The surface covered by the binder was a mostly helical, largely nonpolar stretch of an HTH tetR-type domain-containing protein, with acidic side chains scattered along it. The binder was a 66-residue minibinder. Nothing was measured in the laboratory: all structures and outcomes described here came from a predictive model.

Target sequence: MRNLETSSKKLHIIRTSIRLFTTYGFHTAGVDLIAKESEVQKATLYNYFRSKEGLIEMCIAFQKSLLKEEVLAIIYSSHYRTAIDKLKEIVVLHVNSNSLYHLLLKAFFEIKVAYPQAYRMAVEYRKWLLHEIFDLIFSLEIHALKPDAEMVLNLMDGLMFEFLGTNSLEHRDVAVEYFFKPICLT

Starting binder sequence: FEERKKRLKEILEKYPKAFHPGFLKAGNFFLKNYSKPTPLARFLLKIFLTHAEFVGAKAKKEEEKS

The binder faced the target with its second and third helices and nearby loops, reaching from target Ile84 and Leu140, past Met151 and Leu155, to Glu162. A script made each variant by mutating the baseline, the best design up to that point, against which it was then compared. All mutations were in the binder.

Variant 1 was p.Leu44Arg. In the third helix, Leu44 had rested on target Met151 and Val152. Predicted affinity fell sharply, and the model could not place the binder reliably, so no new contacts could be read. The likely cause was a long, charged side chain losing its water among nonpolar neighbors.

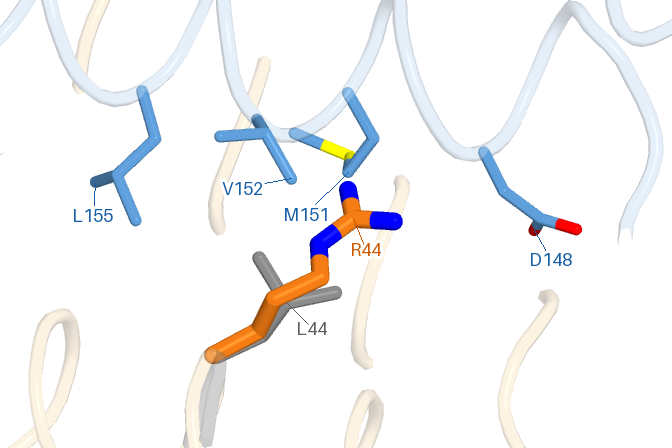
p.Leu44Arg laid onto the baseline pose near target Met151 and Val152, with the old side chain gray, the new one orange and target residues blue. These views use one predicted model apiece and draw its polar contacts as dashes; some don't hold up in repeat predictions, and the text doesn't count them.

Variant 2 was p.Phe23Leu + p.Leu40Phe + p.Leu44Ser. Phe23, in the second helix, had covered target Gly158, Leu159 and Glu162. Leu40, in the third, had touched target Ile137 and Asp148 and hydrogen-bonded through its backbone to Glu141, while Leu44 had met target Met151 and Val152. The predicted effect was strongly negative, with no dependable pose. Lost nonpolar bulk at 23 and 44 or crowding at 40 could each have contributed.

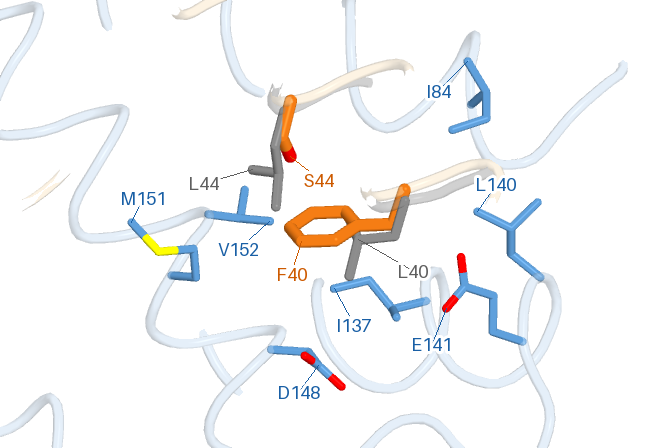
p.Leu40Phe and p.Leu44Ser overlaid near target Ile137, Glu141, Met151 and Val152.

Variant 3, p.Phe48Tyr, added a hydroxyl to a third-helix ring lying against target Met151 and Leu155. Predicted affinity fell steeply and the binder's placement became uncertain. A buried hydroxyl needs both room and a hydrogen-bond partner, and this greasy patch probably lacked one or both.

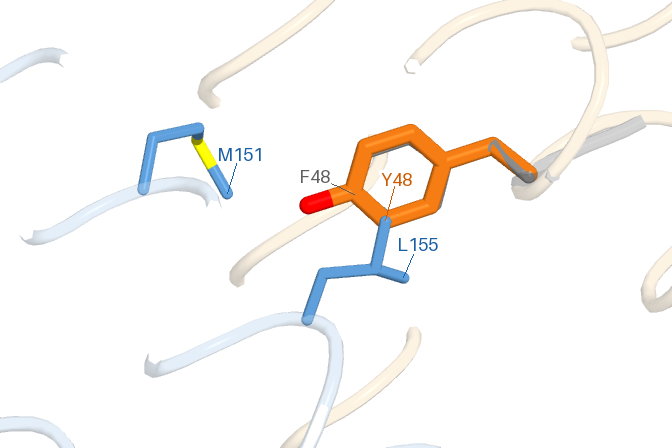
p.Phe48Tyr overlaid beside target Met151 and Leu155.

Variant 4 was p.Phe23Trp + p.Pro39Gly + p.Phe48Tyr. The two rings had covered the target between Met151 and Glu162, and Pro39, at the start of the third helix, had touched target Leu140 and Glu141. A large fall in predicted affinity followed, without a credible complex. Since p.Phe48Tyr had done as much alone, little could be learned about the other mutations.

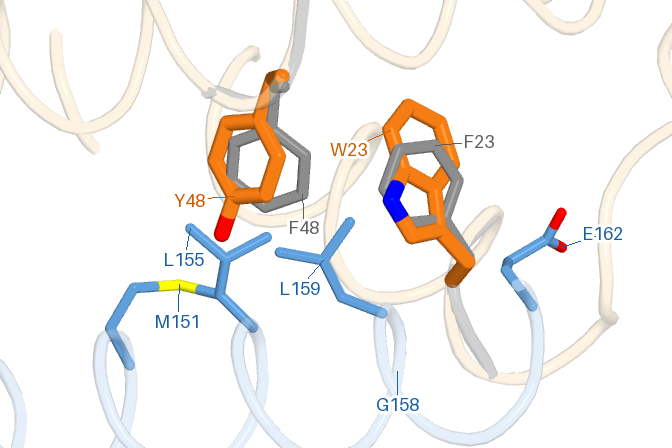
p.Phe23Trp and p.Phe48Tyr overlaid along target Met151, Leu155, Leu159 and Glu162.

Variant 5, p.Leu40Met, exchanged the branched side chain next to target Ile137 and Asp148 for a longer, flexible one. The predicted effect was heavily negative, and no trustworthy pose emerged. Both residues are nonpolar, so the site seemed to depend on leucine's shape as well as its greasiness.

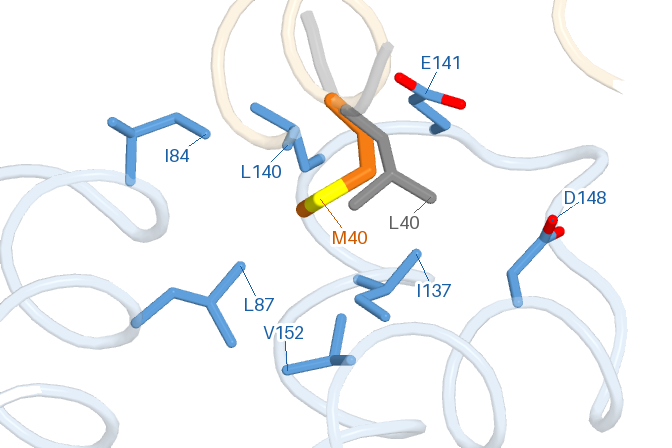
p.Leu40Met overlaid near target Ile137, Leu140, Glu141 and Asp148.

Variant 6 was p.Ala26Lys + p.Leu40Tyr + p.Ala41Glu. Ala26, in the second helix, had grazed target Met151, and Ala41 had brushed target Glu141, next to Leu40's contacts with Ile137 and Asp148. Predicted affinity fell a long way, leaving the pose unresolved. All three side chains grew, and the glutamate might have been repelled by target Glu141, but the causes could not be separated.

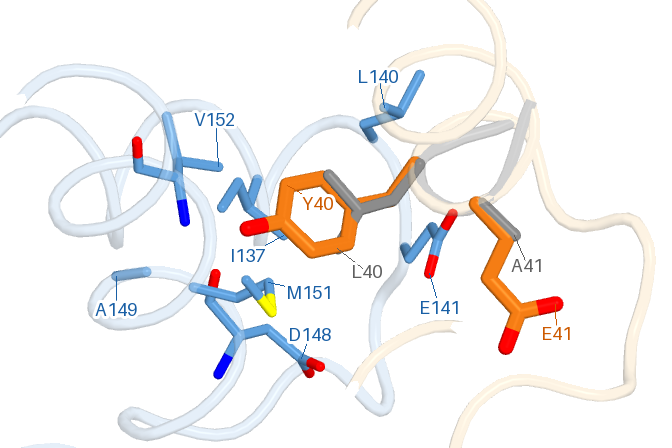
p.Leu40Tyr and p.Ala41Glu overlaid near target Ile137, Glu141 and Asp148.

Variant 7 was p.His20Ser + p.Pro21Tyr + p.Leu44Val. The loop residue His20 had leaned on target Phe161 and Glu162, with a backbone hydrogen bond to the latter. Pro21 had no lasting contact, and Leu44 had touched target Met151 and Val152. The predicted effect was severely negative, with no settled pose. Shorter side chains may have left gaps, or losing the proline may have loosened the start of the second helix.

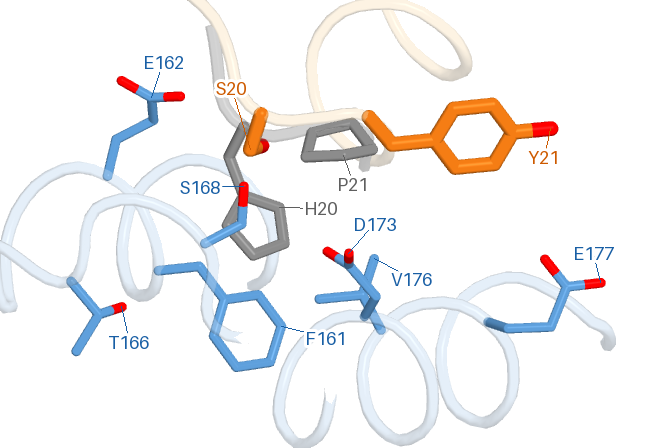
p.His20Ser and p.Pro21Tyr overlaid near target Phe161 and Glu162.

Variant 8, p.Phe23Tyr, put a hydroxyl on the ring over target Gly158, Leu159 and Glu162. Predicted affinity was essentially unchanged, and the baseline was kept. Tyr23 had the same partners, and binder Lys46 gained a contact with target Ile183. Unlike position 48, this site bordered a polar residue and presumably let the hydroxyl stay in water.

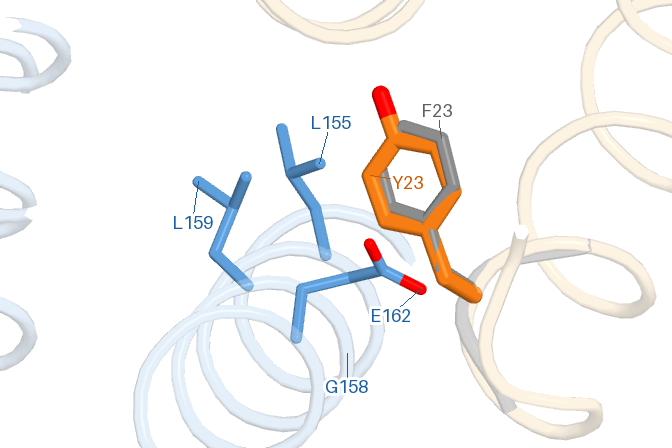
p.Phe23Tyr beside target Gly158, Leu159 and Glu162, with the old binder laid onto the new pose.

Variant 9 was p.Pro21Ala + p.Tyr34Arg + p.Leu40Met. Pro21 had no regular partner, Tyr34 had reached from a loop to lie on target Met151 and hydrogen-bond to Asp148, and Leu40 had adjoined target Ile137 and Asp148. Predicted affinity fell drastically, and the model found no convincing arrangement. Arginine can pair with aspartate, but nothing here rescued p.Leu40Met, which could have explained the result by itself.

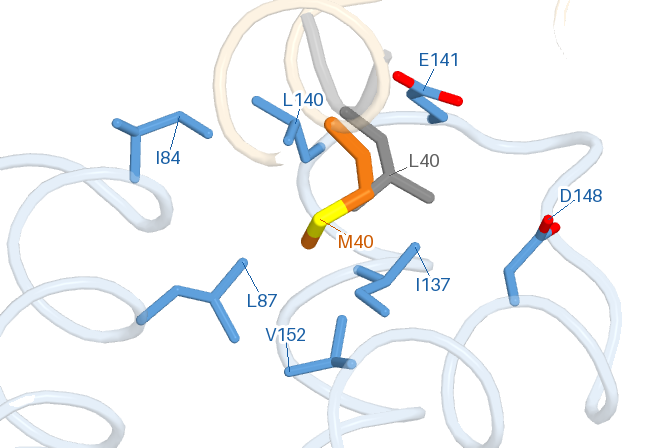
p.Leu40Met overlaid among target Ile84, Ile137, Leu140 and Asp148.

Variant 10 was p.His20Val + p.Gly22Lys + p.Pro39Asn. His20 had contacted target Phe161 and Glu162, Gly22 had made no consistent contact, and Pro39 had met target Leu140 and Glu141. The predicted effect was large and negative, and the pose was unreliable. Mutations near both ends of the interface may have disturbed packing or the starts of the helices.

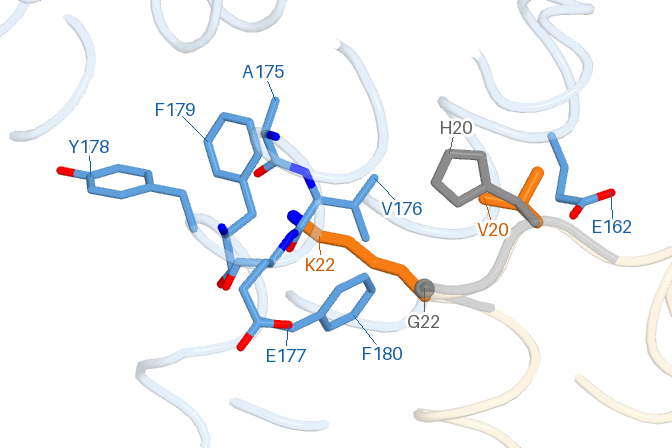
p.His20Val and p.Gly22Lys overlaid near target Glu162, Val176 and Tyr178.

Variant 11 was p.Leu40Tyr alone, at the position touching target Ile137 and Asp148. Down went predicted affinity, by a wide margin, with no clear placement. This mutation could therefore have accounted for variant 6. Together with the methionine and phenylalanine variants, it suggested a space poorly suited to anything longer or wider than leucine.

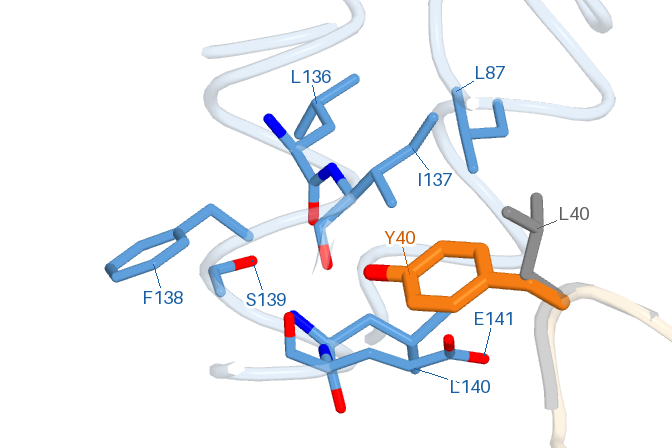
p.Leu40Tyr overlaid near target Leu87, Ile137, Leu140 and Glu141.

Variant 12 was p.Phe29Leu + p.Pro39Asp + p.Phe43Tyr. Phe29, in the second helix, had rested on target Met151, and Pro39 on target Leu140 and Glu141. Phe43, in the third helix, had nestled against target Ile84, Leu87, Lys88 and Val91. Predicted affinity fell greatly, and no firm pose remained. A hydroxyl in that mostly nonpolar pocket was one plausible cause, though the other mutations could not be excluded.

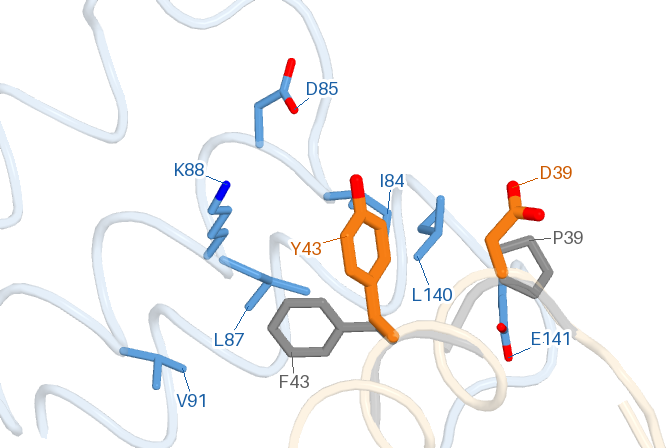
p.Phe43Tyr and p.Pro39Asp overlaid near target Ile84, Leu87, Lys88 and Glu141.

Variant 13, p.Leu44Gln, placed an uncharged amide where leucine had met target Met151 and Val152. The predicted effect was strongly negative, and the complex was ill defined. Charge was thus probably not arginine's only problem. With serine and valine also present in losing variants, the position appeared to need a nonpolar side chain of leucine's size.

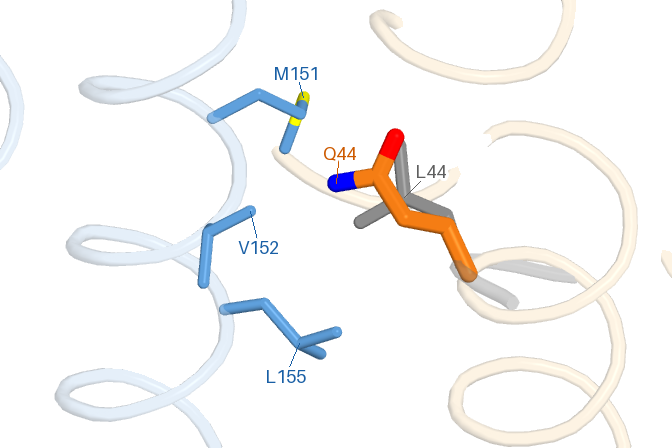
p.Leu44Gln overlaid beside target Met151, Val152 and Leu155.

Variant 14, p.Pro39Glu, replaced the proline that had touched target Leu140 and Glu141. Predicted affinity rose clearly, and this became the baseline. Glu39 lay against target Ile84 instead, and the interface shifted. Binder His20 gained target Gly158, Ala26 settled onto target Met151, and Phe23 traded target Glu162 for Leu155. Binder Leu40 lost target Ile137 and its backbone hydrogen bond to Glu141.

Glutamate suits the first turn of a helix, and its longer side chain may have allowed a better seating. No salt bridge appeared to explain the gain. Glycine, asparagine and aspartate had been tried here only alongside other mutations, so their own effects remained unknown.

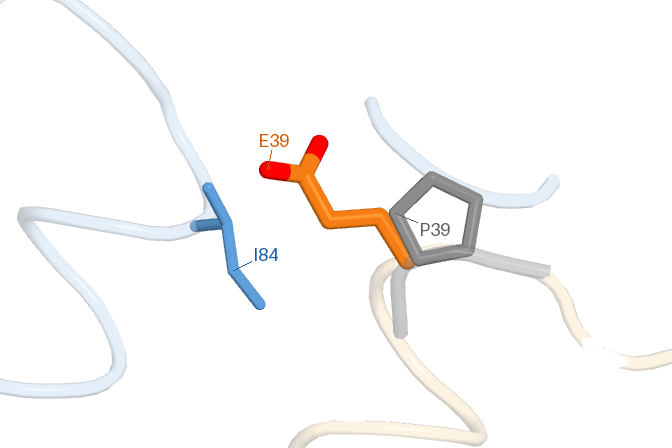
p.Pro39Glu beside target Ile84, with the old binder laid onto the new pose.

Variant 15 added p.Phe54Lys to this baseline, removing a third-helix ring that had lain on target His171. The result was a large fall in predicted affinity, although a pose was retained. Lys54 only skimmed target His171, Val174 and Ala175. Elsewhere, binder Tyr34 gained packing against target Asp148, and Leu40 exchanged target Glu141 for Ile137. A flexible, charged chain probably could not replace the ring's broad nonpolar face.

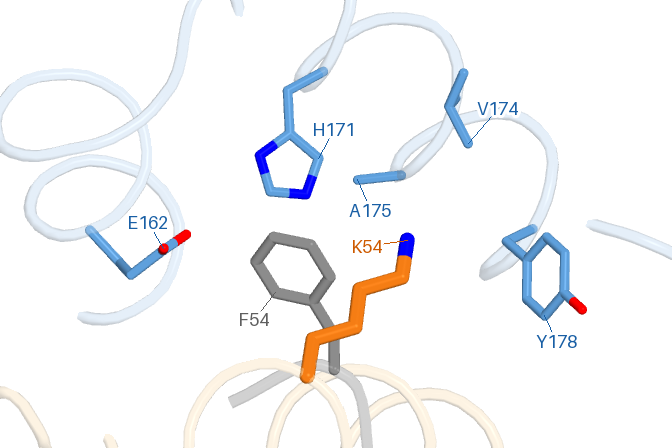
p.Phe54Lys near target His171, Val174 and Ala175.

Variant 16 was p.Ala26Arg + p.Tyr34Glu + p.Lys46Glu. Ala26 now sat against target Met151, Asn154 and Leu155. Tyr34 had touched target Met151 and hydrogen-bonded to Asp148, and Lys46 had lightly met target Phe179 and Ile183. The predicted effect was sharply negative, with no believable pose. Arginine may have overfilled alanine's space, or Glu34 may have repelled target Asp148.

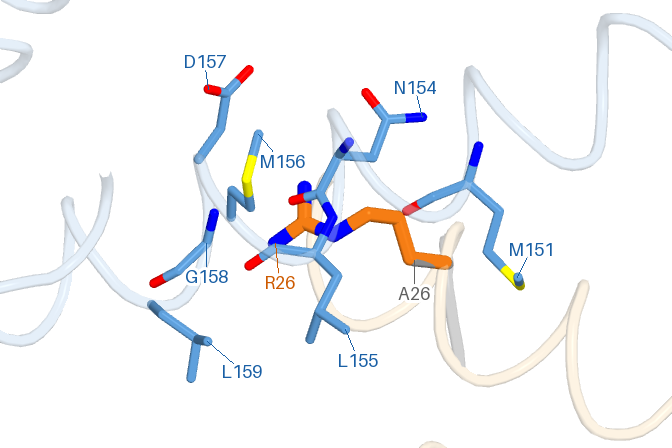
p.Ala26Arg overlaid near target Met151, Asn154 and Leu155.

Variant 17 was p.Gly22Asn + p.Phe29Tyr + p.Thr50Ser. In the baseline, Gly22 had just reached target Asn154, Phe29 had covered target Pro147, Asp148 and Met151, and Thr50, in the third helix, had touched target Tyr178 and Phe179. Predicted affinity rose distinctly, and all three mutations were kept.

Asn22 made fuller contact with target Asn154, while Ser50 retained only target Tyr178. Tyr29 kept the ring's packing and added hydrogen bonds to the backbone and side chain of target Asp148. Binder Leu40, Leu44 and His51 lost target Glu141, Met151 and Phe179, respectively. A hydroxyl finding polar partners was an appealing explanation, but no mutation of the three was tested alone.

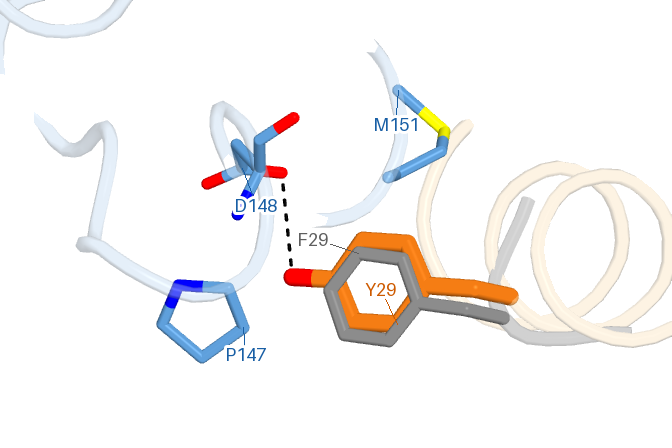
p.Phe29Tyr with target Pro147, Asp148 and Met151.

That variant was the best overall, carrying p.Gly22Asn + p.Phe29Tyr + p.Pro39Glu + p.Thr50Ser. Its predicted affinity was far above that of the start, and its interface was modelled with confidence.

Final binder sequence: FEERKKRLKEILEKYPKAFHPNFLKAGNYFLKNYSKPTELARFLLKIFLSHAEFVGAKAKKEEEKS

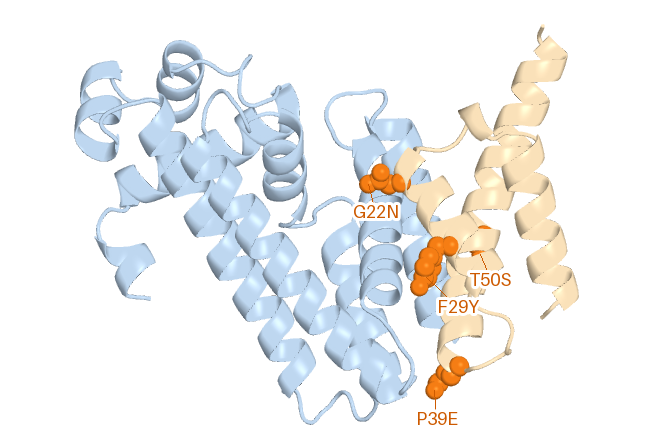
The final complex, with the target pale blue, the binder pale orange and the side chains that differ from the start as orange spheres.

The predictions favored a closely fitted nonpolar core. Binder Phe48 lay on target Met151 and Leu155, supported by Phe30, Ile47 and a small Ala26. Binder Phe43 occupied the target pocket around Leu87 and Val91, Leu40 met target Ile84 and Leu140, and Phe54 covered target Val174. Leucine remained preferred at 44, although it was no longer a main contact in the final model. Position 23, over target Leu155 and Leu159, had accepted either phenylalanine or tyrosine.

Around that core, the predictions favored glutamate at 39 and a set of polar contacts: binder Tyr29 and Tyr34 hydrogen-bonding to target Asp148, Thr38 to target Glu141, and Asn22 resting on target Asn154. They argued against polar or charged residues at 44, methionine or aromatic rings at 40, a hydroxyl at 48, and lysine at 54. Tyrosine seemed to suit this target where its hydroxyl could reach water or a partner.